The target is a YceI family protein from Sphingobacteriaceae. Its site centres on a helix carrying Q99, I100, G103 and H104 in the numbering below.

Target sequence: MKKIILTIGVCSVLILNSCKRDAIITEPKGVAYVLDEKSKLKWKGKAADGNANEGFINIVGKADNDFDFELFNGEIRNGGFTIPISSIDVTNLPLIQKQILEGHLKTADFFYMAIHPTVKFNLFSGKPMASNAKGENYMILGEMILLGNRHPLEFPAKVLITESKLQITAAFTFDRSKWGMNYHLDNSYPDKDRILPGIEVSFDLTSKVK

Starting binder: MEDKLEELAEFLLGVFAVTEFYDKNYDNLTPEEKEEYIKMQKGQAKMFREFFEFARKNGISFQF

Co-folded model of the target and the binder:
């Protein structure tokens, strides 16, 4: 039994080394896509009493890349996007309350824009899956950098691929407390003042072949 | 009481104008200016907390 286990282990190592060498030598280029400059993310935050604030924020491409997504054999194998915090736009409040909330969101209580001017998403993979009831046909795996804190973020998405476009549509909730955005999470706050950790987001990213 | 809240709201909106200036010039800030901006946004967070606490005590609620 120990000799069989050892033999299996050795074969696994040899196979892995061979795969790495082949991938380095022969890895073909995928199709590069660039985000449309007009992409926006819709966000919604809720208080425990059911009241909500909502709005938009811009999604832009990666500043240091020639492309934003790479498609290979029906898989998105890398990519990402950037969210400039200065573009946050509260849409459900009168002007003065909108300005107050937008200013507060930029402070150390939330995004701390002076230190962290952007939120970033690094897409590691997007793999096909059977369509669900919402028509979501891909699982997106990646990480979000928010407040300088890096954590996994995974979500199903509706991906449409045409001759010239890659479109990614998603809607999910993330837990802001995982990234250390903890303003008014404490259960001691009255429900009207306690902000839930779950932030609802949705976006429809349109990208074009580079 | 209403006059106090209006004064505080106007002060906070003035802080937006300063913040927006630093944001628009972020890539051109010197290290000293960036340190000043960082300190300002920490102080702004405290001012927002005090503003919301004062409003709450006076029966005025802001949605979060």
């Amino acid at each position: 039994m120990k000799k069989i286990i050892l033999t299996i282990g050795v074969c696994s190592v040899l196979i892995l080394n061979s795969c790495k060498r082949d991938a380095i030598i022969t890895e073909p280029k995928g199709v590069a896509y660039v985000l449309d400059e007009k992409s926006k993310l819709k966000w919604k935050g809720k208080a425990a009493d059911g009241n909500a604030n909502e709005g938009f924020i811009n999604i832009v491409g990666k500043a240091d890349n020639d492309f934003d997504f790479e498609l290979f054999n029906g898989e998105i194998r890398n990519g990402g996007f950037t969210i400039p915090i200065s573009s946050i736009d509260v849409t459900n409040l009168p002007l003065i309350q909108k300005q107050i909330l937008e200013g507060h969101l930029k402070t150390a209580d939330f995004f701390y824009m002076a230190i962290h001017p952007t939120v970033k998403f690094n897409l590691f993979s997007g793999k096909p899956m059977a369509s669900n009831a919402k028509g979501e046909n891909y699982m997106i795996l990646g990480e979000m950098i928010l407040l300088g804190n890096r954590h996994p973020l995974e979500f199903p998405a509706k991906v449409l691929i045409t001759e010239s476009k890659l479109q990614i549509t998603a809607a999910f909730t993330f837990d802001r407390s995982k990234w250390g955005m903890n303003y008014h999470l404490d259960n001691s706050y009255p429900d009207k003042d306690r902000i839930l950790p779950g932030i609802e987001v949705s976006f429809d990213l349109t990208s074009k072949v580079k | 009481m209403e006059d106090k809240l209006e004064e505080l709201a106007e002060f906070l909106l003035g802080v937006f104008a300063v913040t927006e200036f630093y944001d628009k010039n972020y890539d051109n800030l010197t290290p000293e200016e960036k340190e000043e901006y960082i300190k300002m946004q920490k102080g702004q967070a405290k001012m927002f907390r005090e503003f919301f606490e004062f409003a709450r005590k006076n029966g005025i609620s802001f949605q979060f």

The binder, a 64-residue minibinder, lays two helices against that target helix and the following loop, from K106 to P117, while its tail reaches target N53 and I195. All structures and outcomes here are computed predictions, with nothing measured in an assay. Each variant changes the parent sequence, meaning the best binder so far.

## Variant 1

Q: Does D23E/Y26W/A45S hurt or help binding?

A: It hurts, in the prediction. In the parent, D23 touches target M113, Y26 hydrogen-bonds to the backbone of target A114, and A45 sits against target D109. Tryptophan lacks tyrosine's hydroxyl, a possible cost, but the variant has no reliable pose to test this against.

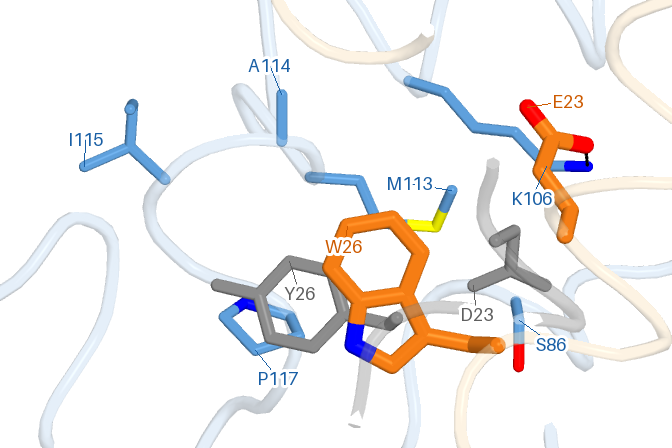
Y26W and D23E near target M113, A114 and P117, with old side chains gray, new ones orange and target residues blue. Dashes in these pictures mark polar contacts in a single prediction; a bond that most other predictions lack is treated as absent in the text.

## Variant 2

Q: Does F16A/R49L/F64K strengthen, weaken or preserve binding?

A: It weakens it greatly, by this estimate. The binder gives up a ring against the target helix, a salt bridge to target D109 and a ring against target I195. The model cannot place it confidently, and no single change can be blamed.

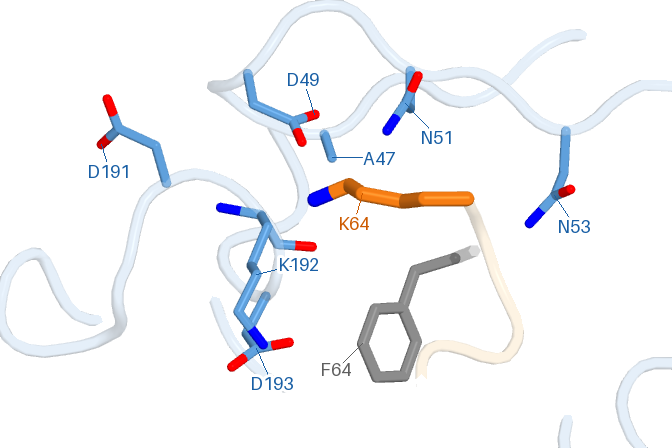
F64K laid onto the parent's pose, near target N51, N53 and D193.

## Variant 3

Q: Does F16A alone give the target a stronger partner?

A: Yes, a stronger predicted partner, and it becomes the parent. F16 rests on target Q99, I100 and G103, whereas alanine only grazes G103. Binder R56 gains contact with target D193, while Y26 loses its hydrogen bond. The ring may crowd the helix, and its removal is unlikely to explain variant 2.

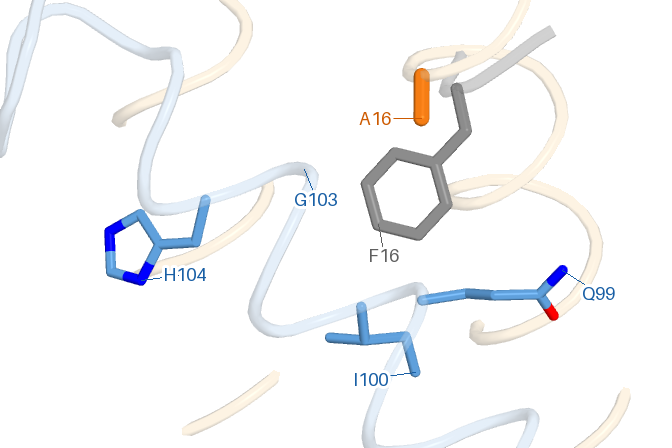
F16A beside target Q99, I100 and G103.

## Variant 4

Q: Does R49L/F51Y/R56N improve affinity?

A: No, predicted affinity drops sharply. The parent's R49 and R56 form salt bridges with target D109 and D193, which neutral replacements cannot do. Tyrosine also adds a hydroxyl to the ring that contacts hydrophobic target I100. Any of these could matter, as no dependable pose emerges.

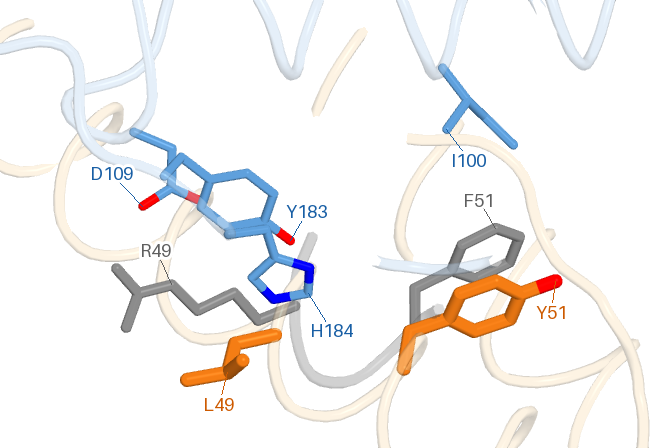
R49L and F51Y near target I100, D109 and Y183.

## Variant 5

Q: Does L12M/Y37F hurt or help?

A: It helps predicted binding, and both changes carry forward. In the first helix, flexible M12 reaches target I100, where leucine makes no steady contact. F37 keeps tyrosine's contact with target A114, suggesting that the hydroxyl is dispensable. Binder T19 also gains target K106. The credit cannot be divided.

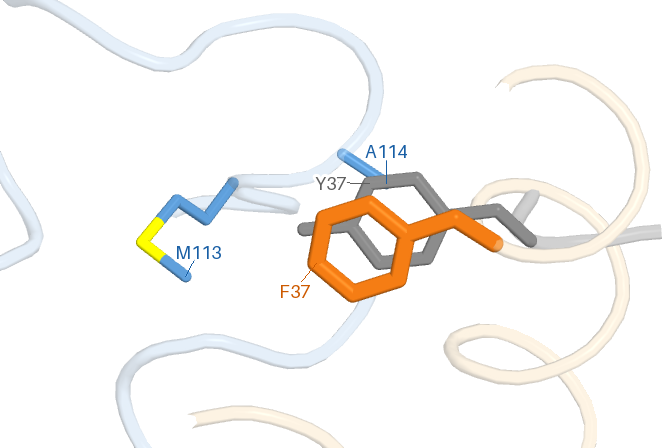
Y37F beside target M113 and A114.

## Variant 6

Q: What is the best estimate for A45K/F48M/R49S?

A: Much weaker binding, by this estimate, with no trustworthy pose. The parent's F48 lies across target I100, G103, H104 and T107, and R49 pairs with target D109. The variant removes both ring and salt bridge, and the new lysine near D109 does not appear to compensate.

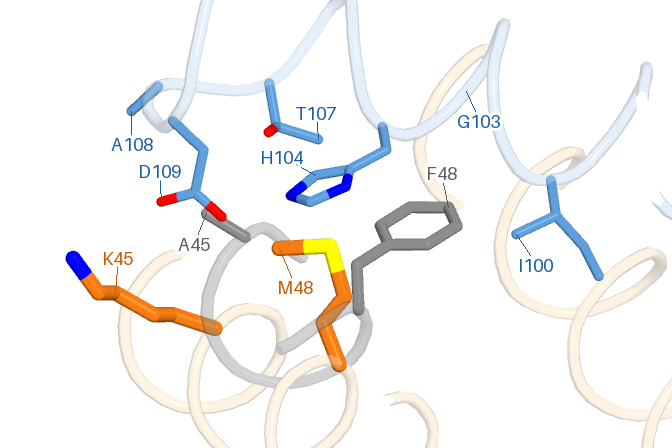
F48M and A45K near target H104, T107 and D109.

## Variant 7

Q: Does T19I/F48M make a stronger partner?

A: No, a far weaker one is predicted. I19 keeps threonine's contact with target K106 and adds G103. M48 retains target I100, G103 and H104 but misses T107. A thin chain may cover this surface less well than a flat ring, though the pair does not isolate that effect.

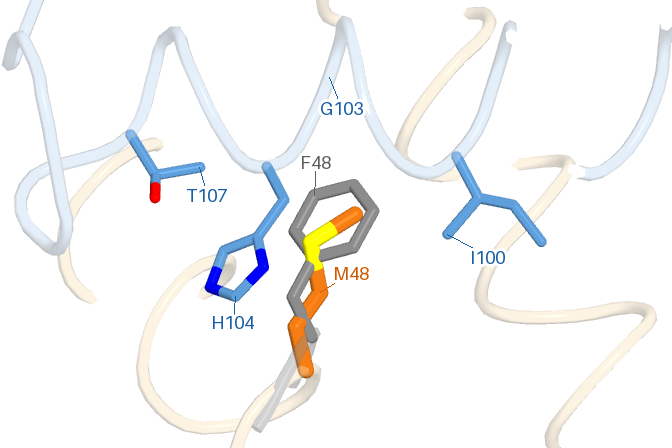
F48M against target I100, G103, H104 and T107.

## Variant 8

Q: Does affinity improve with T19D/D23N/F37W?

A: No, modelled affinity drops. D19 leaves target K106 and only brushes M113. N23 keeps M113, W37 touches it as well as A114, and binder E20 gains a salt bridge to K106. These mixed contacts do not clearly explain the decline.

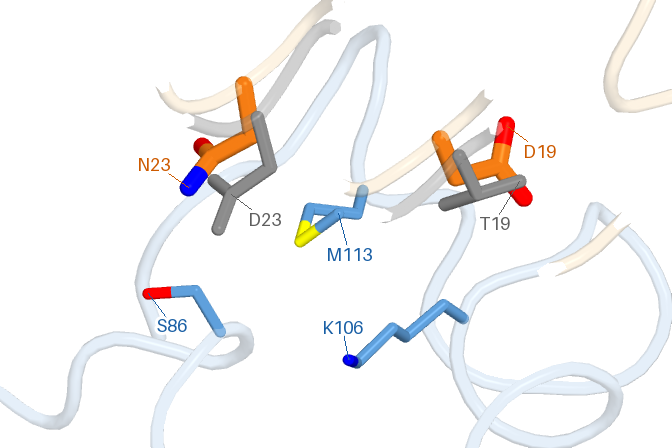
D23N and T19D near target S86, K106 and M113.

## Variant 9

Q: Does T19R/R56H/F64L hurt or help?

A: It hurts predicted binding badly, leaving the pose uncertain. Arginine at 19 may repel target K106, and mostly neutral histidine is a poor substitute in R56's salt bridge to target D193. Leucine also offers less surface than F64, which lies against target G45, N53, L101 and I195.

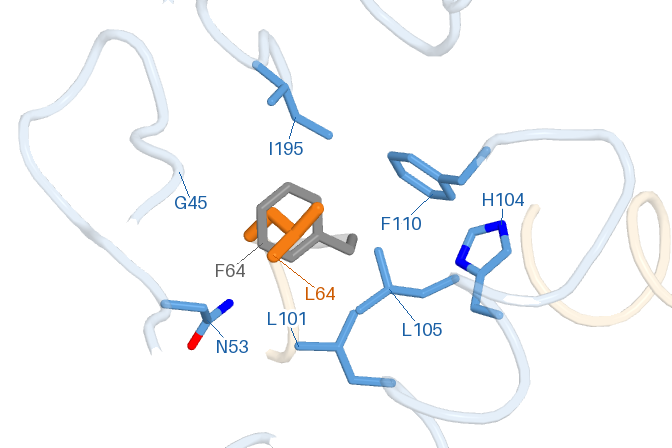
F64L among target G45, N53, L101 and I195.

## Variant 10

Q: Does Y26K/K42W/A45Y strengthen, weaken or preserve binding?

A: It weakens it greatly, by this estimate. The parent's Y26 hardly reaches target A114, but K42 contacts target Y112 and A45 contacts D109. Large rings at those two positions could crowd the target loop, although no reliable pose is available to confirm it.

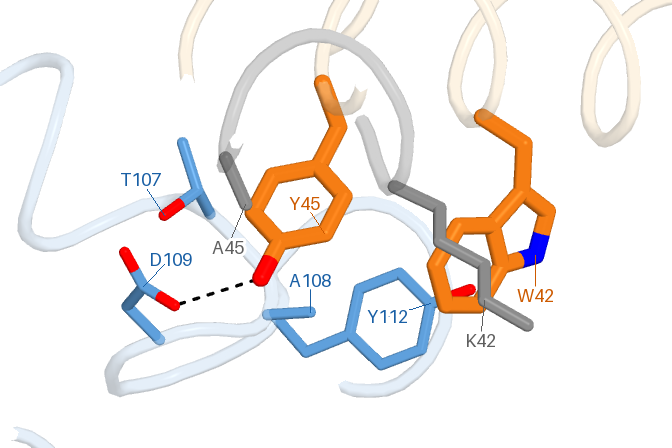
A45Y and K42W near target D109 and Y112.

## Variant 11

Q: Does L8K/F52H/Q63N give the target a stronger partner?

A: Yes, in the model, and this is the new parent. Position 8 has no steady target contact either way. H52 trades phenylalanine's packing on target I100 and H104 for a hydrogen bond to H104. The shorter N63 loses target N51 and only skims N53. The hydrogen bond is a plausible but unisolated cause.

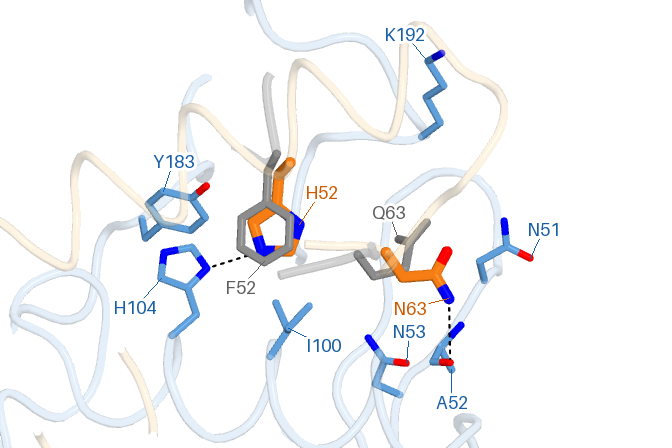
Q63N and F52H near target N51, N53, I100 and H104.

## Variant 12

Q: Does F48M alone improve affinity?

A: No, computed affinity falls steeply. Methionine keeps target I100 and H104 but loses G103 and T107. Binder M12, Q41 and R49 lose packing too, and gains at D23 and Y26 do not make up for it. This isolated change suggests that the ring seats the surrounding interface, helped by the room that side-chain-free G103 leaves.

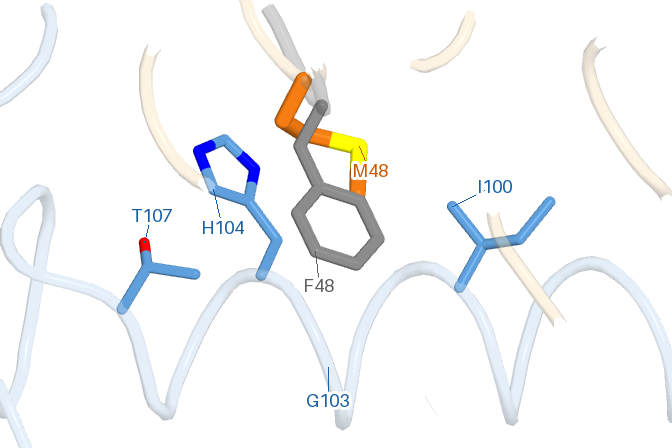
F48M beside target I100, G103, H104 and T107.

## Variant 13

Q: Does A16P/R49L hurt or help?

A: It hurts severely in the prediction, and no convincing pose forms. A16 only grazes target Q99 and G103, but proline could disrupt the binder's first helix. Leucine again removes R49's salt bridge to target D109. Either could account for the loss.

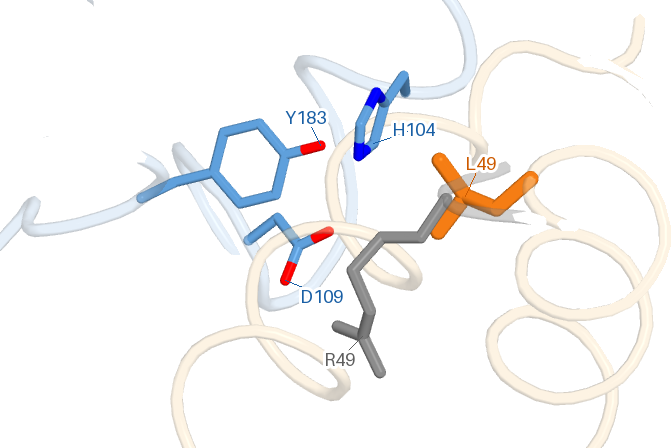
R49L laid onto the parent's pose, near target H104, D109 and Y183.

## Variant 14

Q: How is D23E/Q41Y/F64Y expected to affect binding?

A: It weakens it greatly, by this estimate. The parent's Q41 hydrogen-bonds to the target backbone at K106, M113 and A114, which a bulky tyrosine is unlikely to reproduce. Position 23 lengthens beside target M113, and position 64 gains a hydroxyl near target I195. With the pose unresolved, the cause stays open.

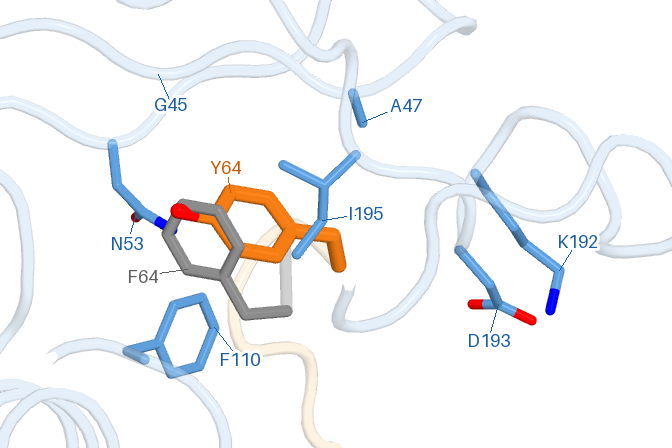
F64Y near target N53, D193 and I195.

## Variant 15

Q: Does T19I/Q44L/H52K make a stronger partner?

A: Yes, a stronger predicted partner, and all three changes are kept. I19 still contacts target K106, and L44, like glutamine, only brushes target T107. K52 preserves the hydrogen bond to target H104 and adds packing, which suits its long chain and polar tip. Binder L13 gains target I100, and I60 and S61 gain Q97, while I38 and Q41 each lose a hydrogen bond. No change is isolated, but T19I now looks an unlikely culprit in variant 7.

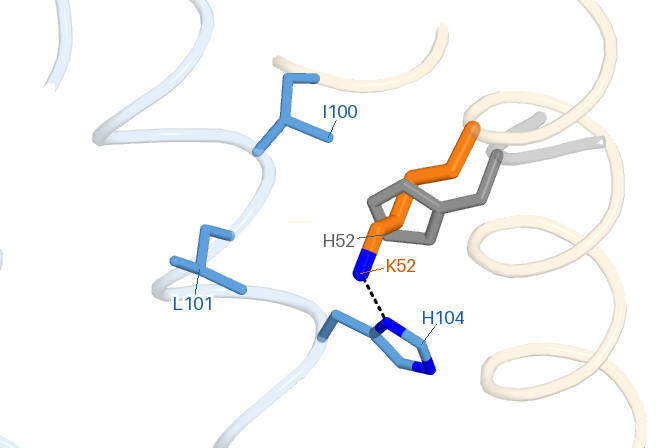
H52K near target I100, L101 and H104.

## Variant 16

Q: Does M1L/A17Q/F48M improve affinity?

A: No, predicted affinity drops. Position 1 stays out of steady contact, and Q17 just reaches target Q99. M48 retains only target H104 from the ring's contacts. The pose shifts, and binder D23 gains a salt bridge to target K106 while E20 and R49 lose theirs.

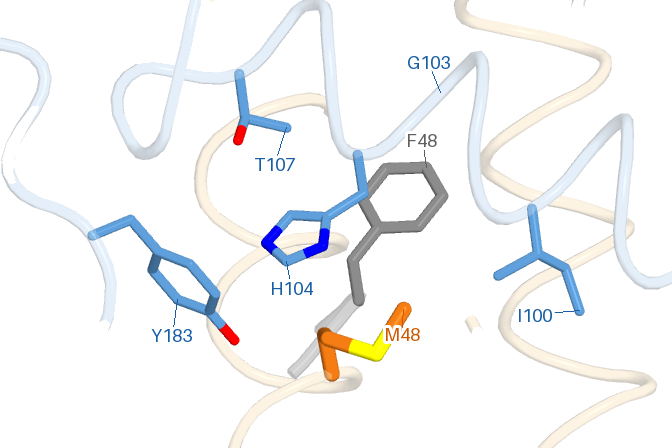
F48M near target I100, G103, H104 and T107.

## Variant 17

Q: Does M1L/F48M hurt or help?

A: It hurts predicted binding greatly. L1 again makes no steady contact, and M48 keeps target G103 and H104 but loses I100 and T107. Binder L44 and A45 pick up T107, apparently without replacing the ring. A17Q seems to soften the loss in variant 16, though the contacts do not show how.

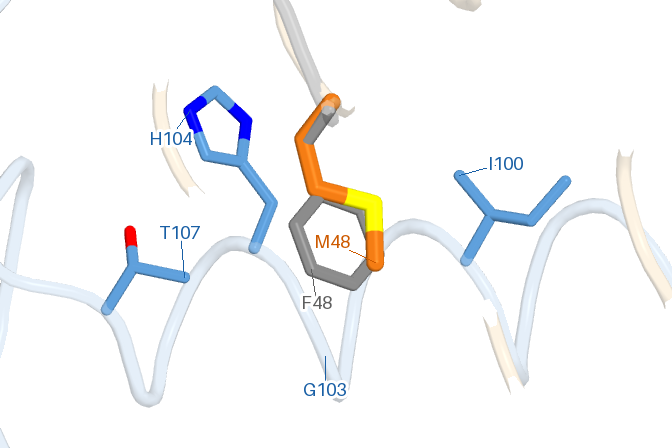
F48M against target I100, G103, H104 and T107.

## The resulting design

The best design is variant 15, which carries L8K/L12M/F16A/T19I/Y37F/Q44L/F52K/Q63N. It has a confidently modelled interface and is predicted to bind far better than the starting binder.

Final binder: MEDKLEEKAEFMLGVAAVIEFYDKNYDNLTPEEKEEFIKMQKGLAKMFREFKEFARKNGISFNF

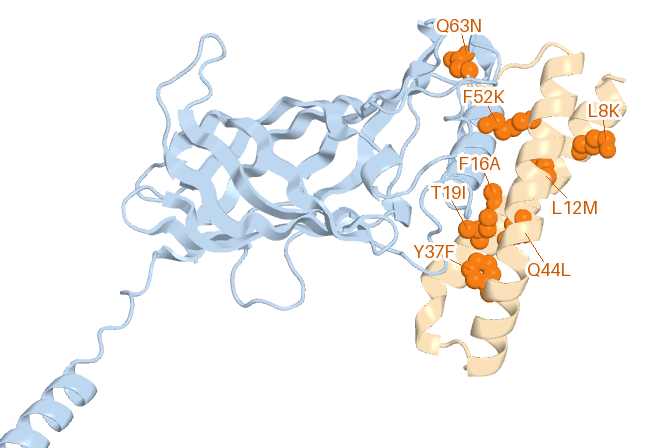
The final complex, with the target pale blue, the binder pale orange and side chains that differ from the start as orange spheres.

The predictions most clearly favor phenylalanine at binder position 48, spanning target I100, G103, H104 and T107, and alanine over phenylalanine at 16. Both are supported by single changes.

With less certainty, they favor hydrophobic M12, L13, F51 and F62 around target I100, and a hydrogen-bonding side chain at 52 facing target H104. Binder R49 and E20 supply opposite charges for target D109 and K106. F37, I38 and Q41 cover the target loop around A114, and F64 holds the tail against target I195.

The predictions argue against methionine at 48. Replacing R49, R56, Q41, D23 or F64, enlarging A45, charging position 19 and putting proline at 16 also accompany weaker predicted binding, but only in combinations, so each is a caution rather than a rule.